Interviewer: What chemical problem does this site pose?

Designer: The target, a bacterial addiction module antidote protein, presents a largely helical surface where aromatic and aliphatic side chains lie among charged ones. A nanobody has to cover the greasy parts while accommodating the charges beside them. Every structure and outcome here is computed, and no affinity is measured.

Interviewer: The target sequence is: MGKISSYQEDLIESLKDPEEAAAYLNAAIEEGDRAVFLLALRNVAKARGGMTSIAEKTGLNRESLCRMLSKKGNPEIESVYALLHAVGLRLAVEPEAQRTQTV

The starting nanobody, numbered sequentially rather than by an antibody scheme, is: DVQLVESGGGLVQPGGSLRLSCAASGDISRFYVNGWYRQAPGKQRELVATIFFKKYKKYADSVKGRFTISRDNAKNTVYLQMNSLRPEDTAVYYCNATRLGKDDGPEDYWGQGTLVTVSS

Folding the sequences together gives this model.
């Protein structure tokens, strides 16, 4: 049993849509975990041009991009901006949702 | 390590509803994807529903609008609400959870399965 490649193919196909890619990445960001965010970026890069094409757009070779997006990667914020732009997205901030109402 | 236990399967008439539960022995908040798969007799296992992180959800076309996946971290449980059931939904349903492994690859955990029979 063990192998899970079927959700991955379905996911990659969905992430070709920029609205889906944004929703996926925003969901990953909410986890507050760098490795999870880098995983999500890796999947979006695969879906929206492939690692080789995205590496070229960001001025990196494929190996450097893979290393930057690995579990142990720690890209500078400028690199994150460049990567998001290369996949057709931009960074935005939103206020946290209000969970309690005051009378 | 982590054990997943499905429950909520059973016999139901067409048009009926069931809610499947997948209880985890550990903290499910560490898993970045949770899913439900099903396998009908003589068929290949197919993906039914996936939830990534806490809220990004995907469904097989055959179940859209009828099934809802959800996740309750406080209860360490993933749910599949199945409405408007059809005989074609008859299968063993498996839950799955995936986290990052040491080598930056996926580590999968599977439940034992729960049988859903939709009989006309």
């Amino acid at each position: 049993m063990g192998k899970i490649s079927s959700y991955q193919e379905d996911l990659i196909e969905s992430l070709k849509d920029p609205e889906e890619a944004a929703a996926y990445l925003n969901a990953a960001i909410e986890e507050g975990d760098r490795a999870v965010f880098l995983l999500a970026l890796r999947n979006v890069a695969k879906a929206r041009g492939g690692m080789t094409s995205i590496a070229e757009k960001t001025g990196l070779n494929r190996e450097s991009l893979c290393r930057m997006l690995s579990k142990k990667g720690n890209p500078e914020i400028e690199s994150v901006y460049a990567l998001l732009h290369a996949v057709g997205l931009r960074l935005a901030v939103e206020p946290e949702a209000q969970r309690t109402q005051t009378v | 390590d982590v054990q997943l236990v499905e429950s909520g399967g059973g016999l139901v008439q067409p048009g009926g509803s069931l809610r499947l539960s997948c209880a985890a022995s550990g903290d499910i908040s560490r898993f970045y994807v949770n899913g439900w798969y099903r396998q009908a007799p003589g068929k290949q296992r197919e993906l039914v529903a996936t939830i990534f992180f806490k809220k990004y959800k995907k469904y097989a076309d055959s179940v859209k609008g009828r099934f809802t996946i959800s996740r309750d971290n406080a209860k360490n449980t993933v749910y599949l609400q199945m409405n408007s059931l059809r005989p074609e939904d008859t299968a063993v349903y498996y839950c799955n959870a995936t986290r990052l492994g040491k080598d930056d690859g996926p580590e999968d955990y599977w439940g034992q399965g729960t049988l859903v029979t939709v009989s006309s």

What happens with Y32H/P106E?

Designer: The pair is expected to enhance affinity and becomes the baseline. In CDR3, Pro106 only grazes target Ile4, whereas Glu106 hydrogen-bonds to target Tyr7 and lies against Tyr7 and Leu39. In CDR1, His32 keeps the tyrosine's contact with Leu39. Binder Asp104 loses its salt bridge to target Arg42. Glutamate's longer, polar reach plausibly helps, though neither mutation is tested alone.

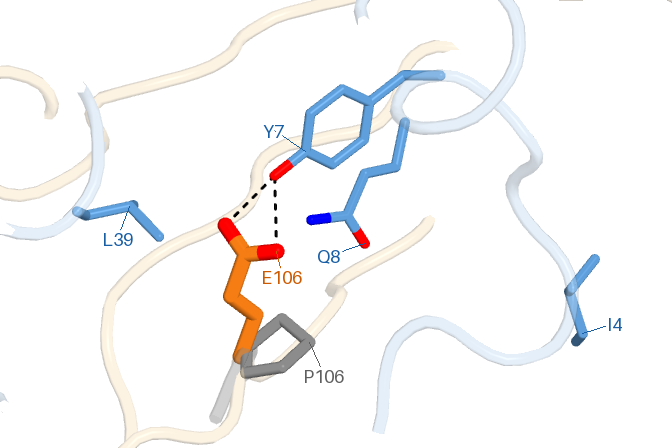
P106E beside target Ile4, Tyr7, Gln8 and Leu39, with the old side chain gray, the new one orange and the target's residues blue. These views use one predicted model apiece and draw its polar contacts as dashes; a bond that most other predictions lack is treated as absent in the text.

Interviewer: What about K55P/Y56R/D103I?

Designer: Predicted binding is far weaker, and the nanobody adopts a different pose. In CDR2, proline gives up Lys55's salt bridge to target Glu30. Arg56 lies against target Ser14 and Glu20, abandoning the Ala23 and Tyr24 surface that the tyrosine covers. Ile103 finds target Leu39, but that apparently cannot compensate.

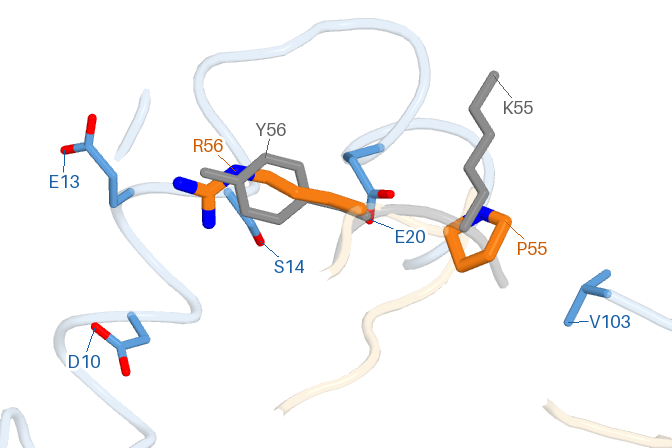
Y56R and K55P near target Asp10, Glu13, Ser14 and Glu20, with the old binder laid onto the new pose.

Interviewer: And F53L/Y56N?

Designer: This is expected to be a weaker binder. Leu53 keeps the phenylalanine's contacts with target Ala28, Glu31 and Val36 but loses Tyr24 and Ala27. Asn56 loses the hydrogen bond to target Glu20 and only brushes Ala23 and Tyr24. The pose shifts, and either smaller side chain could be responsible for the decline.

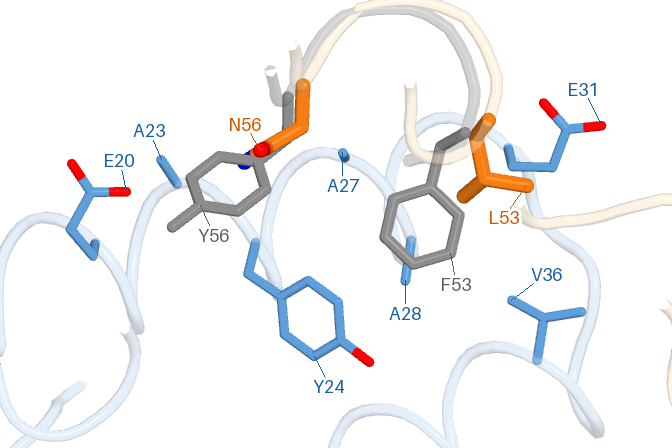
F53L and Y56N with target Glu20, Ala23, Tyr24, Ala27, Ala28, Glu31 and Val36.

Interviewer: How does F53G/K55S fare?

Designer: It is computed to be favorable, so both mutations join the baseline. Gly53 surrenders nearly all the ring's contacts, while Ser55 replaces the salt bridge to target Glu30 with a hydrogen bond. The pose shifts: binder Phe52 leaves target Tyr7 and Leu11 and gains Ala27, Thr50 meets Tyr7, and His32 reaches Val36. Removing bulk may let the neighbors settle better, which would make the Tyr56 replacement the likelier problem in the previous trial.

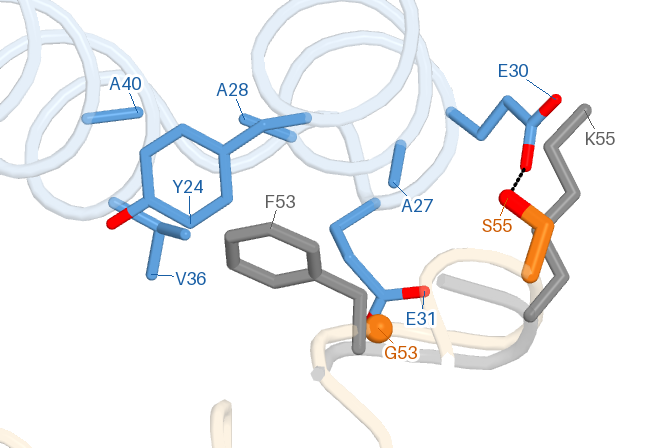
F53G and K55S with target Tyr24, Ala27, Ala28, Glu30, Glu31 and Val36.

Interviewer: In CDR3, what does G101D/D108G do?

Designer: It is expected to reduce affinity greatly. Asp101 forms a salt bridge with target Lys71, but glycine's backbone hydrogen bond to that residue disappears. The pose shifts, and binder Leu100 comes off target Ala35 and Val36. Position 108 has no lasting contact either way. The new charge pair seems a poor trade for the loop's original fit.

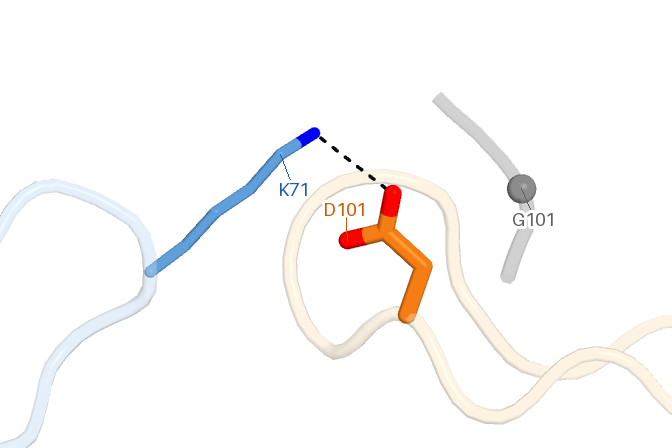
G101D beside target Lys71, with the old binder laid onto the new pose.

Interviewer: And G101Y/D108E at the same positions?

Designer: Predicted binding is weaker. Tyr101 rests on target Ala35 and Glu108 reaches Ile4, but the glycine's backbone bond is lost. Binder Leu100 again leaves Ala35 and Val36, and His32 leaves Leu39. Glycine permits backbone angles that other residues resist, so it may be what positions Leu100.

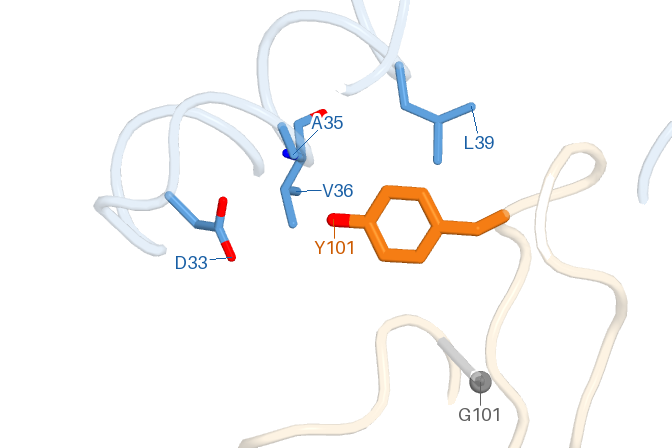
G101Y with target Asp33, Ala35, Val36 and Leu39, and the old binder laid onto the new pose.

Interviewer: What comes of S55D/D104S?

Designer: The result is expected to be a much weaker binder. Asp55 loses serine's hydrogen bond to target Glu30, where a second acid is probably unwelcome. Ser104 keeps neither aspartate's contact with target Ser70 nor its hydrogen bond to the Lys71 backbone. A salt bridge from the nanobody's framework Arg71 to target Glu31 also goes. With both loops affected, the cost cannot be apportioned.

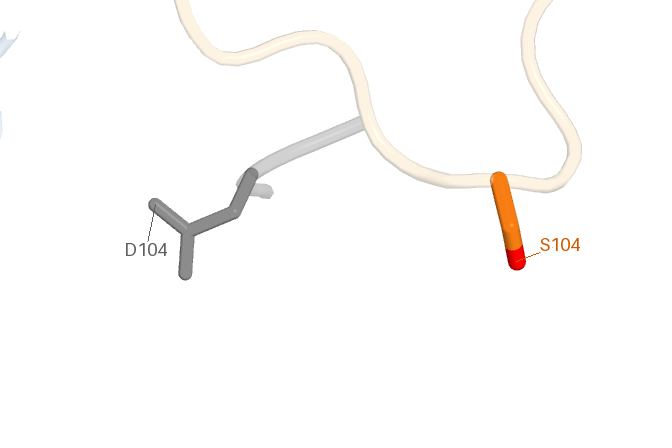
D104S, with the old binder laid onto the new pose and no target residue close enough to draw.

Interviewer: How about F52A/D108N?

Designer: That is computed to be highly unfavorable. Phe52 spreads across target Tyr24, Ala27, Ala28 and Val36, whereas alanine just skims Ala27. The pose shifts, and Asn108 picks up target Tyr7 while binder Leu47 and Thr50 lose it. A methyl group presumably leaves too much of the ring's hydrophobic patch uncovered.

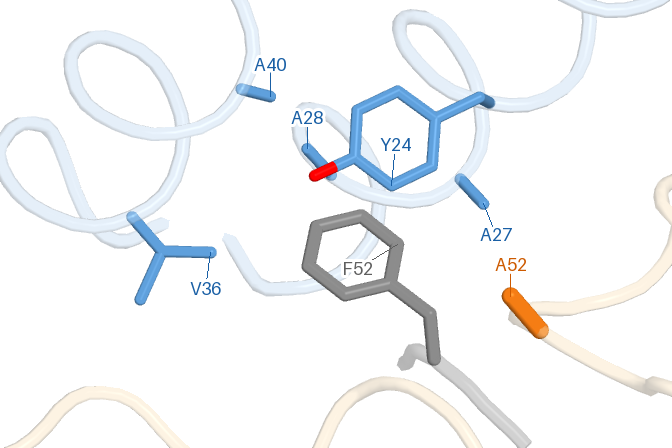
F52A with target Tyr24, Ala27, Ala28, Val36 and Ala40.

Interviewer: What does H32Y/G53D/D104E give?

Designer: Much weaker predicted binding. Tyr32 touches the same target residues as histidine, Val36 and Leu39. Asp53, however, puts a negative charge beside target Glu31, whose salt bridge with binder Arg71 is lost. Glu104 keeps aspartate's charge but loses the Ser70 contact and the bond to the target's Lys71 backbone. Both repulsion and the extra methylene may contribute.

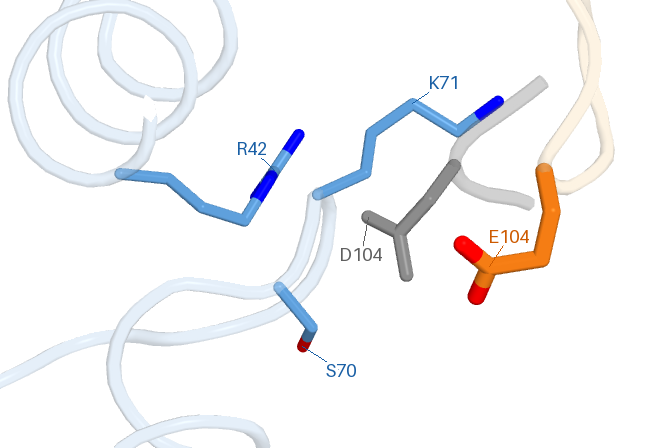
D104E beside target Arg42, Ser70 and Lys71.

Interviewer: And G101N/K102M?

Designer: These mutations are expected to reduce affinity sharply. Asn101 loses the backbone bond to target Lys71 and only grazes Gln8 and Leu39, while Met102 loses lysine's faint touch on Lys71. The pose shifts and binder Leu100 again leaves target Ala35 and Val36, consistent with the loop needing its glycine.

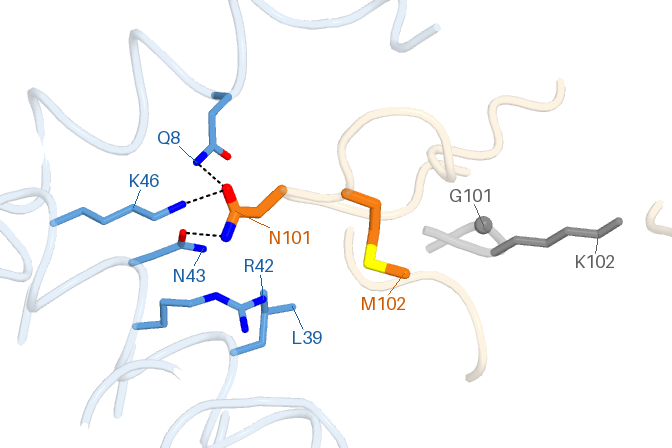
K102M and G101N near target Gln8, Leu39, Arg42, Asn43 and Lys46, with the old binder laid onto the new pose.

Interviewer: What happens with S55G/Y56F/K102D?

Designer: The combination is computed to be unfavorable. Phe56 still covers target Ala23 and Tyr24, but without a hydroxyl it cannot bond to Glu20. Gly55 likewise loses the bond to target Glu30, and binder Lys58 loses its bond to Ser14. Asp102, like the lysine, hardly meets target Lys71. The missing hydrogen bonds are the likeliest explanation.

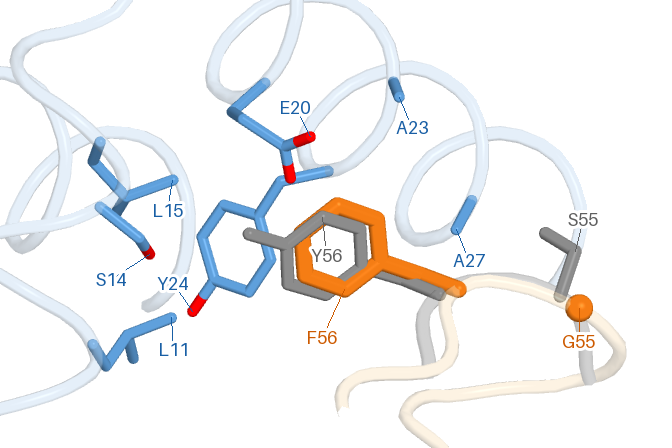
Y56F and S55G with target Leu11, Ser14, Glu20, Ala23, Tyr24 and Ala27.

Interviewer: And Y56K/D104A?

Designer: Predicted binding is far weaker, with no reliable pose from which to read new contacts. The mutations remove the ring and hydroxyl that engage target Glu20, Ala23 and Tyr24, plus the carboxylate beside Ser70 and Lys71. Lysine might seem suited to Glu20, but it offers no flat face for the neighboring surface.

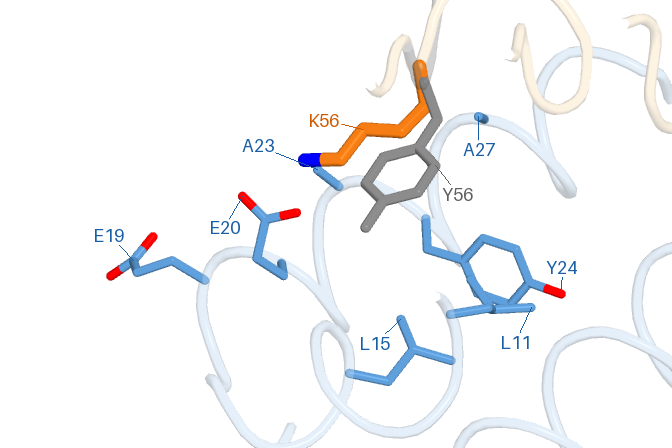
Y56K near target Glu20, Ala23 and Tyr24, with the variant laid onto the earlier design's pose.

Interviewer: How does V33L/K57P/K102S fare?

Designer: It is expected to be a stronger binder and becomes the baseline. Leu33 sits on target Tyr7 as valine does, position 57 still has no lasting contact, and Ser102 remains marginal to target Lys71. Binder Lys58 gains a contact with target Asp10. Leucine may fit better, or proline may stiffen CDR2, but the contacts explain little.

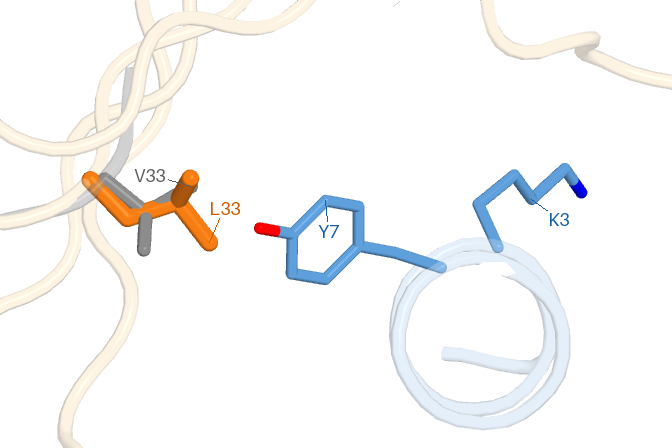
V33L beside target Lys3 and Tyr7.

Interviewer: What about L33I/G101A?

Designer: This pair is computed to be strongly unfavorable. Ile33 still contacts target Tyr7, but Ala101 loses the backbone bond to Lys71. The pose shifts, separating binder Leu100 from target Ala35, Leu47 from Tyr7 and Lys58 from Asp10. Even a methyl group may be too much at 101, though isoleucine's branching could share the blame.

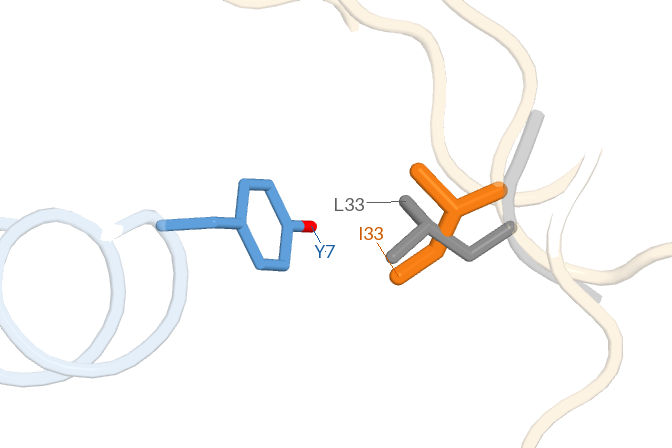
L33I beside target Tyr7.

Interviewer: And F52R/D108W?

Designer: Affinity is expected to fall steeply, and no dependable pose emerges. Arginine puts a charge in place of the ring that covers target Tyr24, Ala27, Ala28 and Val36, probably a poor match for that nonpolar patch. Tryptophan adds bulk where Asp108 only brushes target Ile4, and its share is unknown.

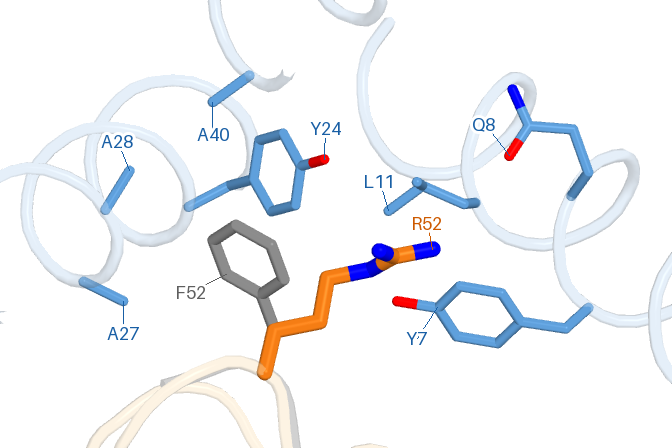
F52R near target Tyr24, Ala27 and Ala28, with the variant laid onto the earlier design's pose.

Interviewer: What does Y56M/L100Q do?

Designer: It gives a much weaker predicted binder, in a different pose. Met56 lies against target Asp10, Glu13 and Ser14, away from tyrosine's site on Glu20, Ala23 and Tyr24. Gln100 hydrogen-bonds to target Tyr24 and Asn43 and touches Val36 and Leu39, but loses leucine's contacts with Ala35 and Lys71. The new bonds apparently do not repay the lost fit.

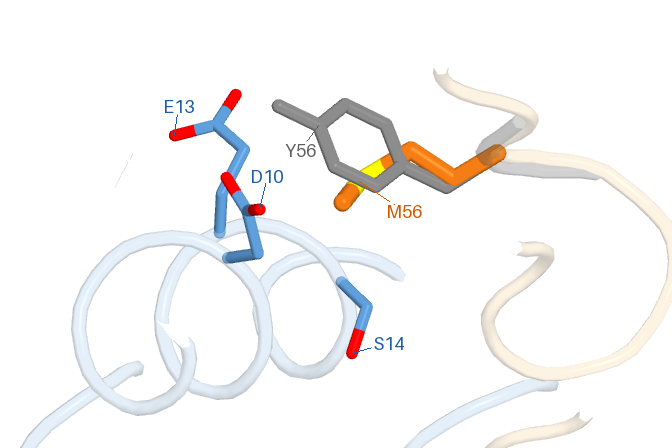
Y56M near target Asp10, Glu13 and Ser14, with the old binder laid onto the new pose.

Interviewer: Which design comes out best overall?

Designer: The one carrying Y32H/V33L/F53G/K55S/K57P/K102S/P106E. Its predicted binding is far stronger than the starting nanobody's, and its interface is modelled with confidence, although Glu106's early contacts are no longer among the steady ones.

Its sequence is: DVQLVESGGGLVQPGGSLRLSCAASGDISRFHLNGWYRQAPGKQRELVATIFGKSYPKYADSVKGRFTISRDNAKNTVYLQMNSLRPEDTAVYYCNATRLGSDDGEEDYWGQGTLVTVSS

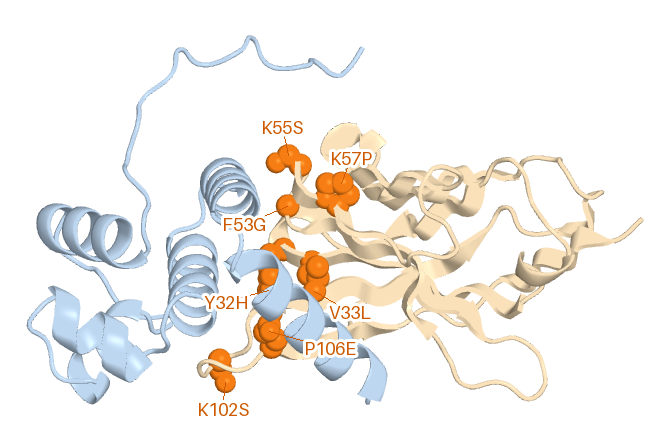
The whole final complex, with the target pale blue, the binder pale orange and side chains that differ from the start as orange spheres.

Interviewer: So what does this target want from a binder?

Designer: The predictions favor hydrophobic cover edged with well-placed polar groups, bearing in mind that every trial combines mutations. The binder's Phe52 supplies a ring for target Tyr24, Ala27, Ala28 and Val36, and Tyr56 supplies both a ring for Ala23 and Tyr24 and a hydroxyl for Glu20. Binder Leu33, Leu47 and Thr50 gather on target Tyr7, while His32 and Leu100 cover the region around Val36.

At the edges, they favor a small residue at binder position 53, serine at 55 for target Glu30, Lys58 beside target Asp10 and Ser14, and Arg71 paired with target Glu31. In CDR3, they favor Gly101 and the short carboxylate of Asp104, both hydrogen-bonded to target Lys71.

They disfavor any of the side chains tried at 101, replacing the rings at 52 and 56, changing Asp104, and placing acids beside target Glu30 and Glu31. A new salt bridge or hydrogen bond is not expected to help if it costs the surrounding fit.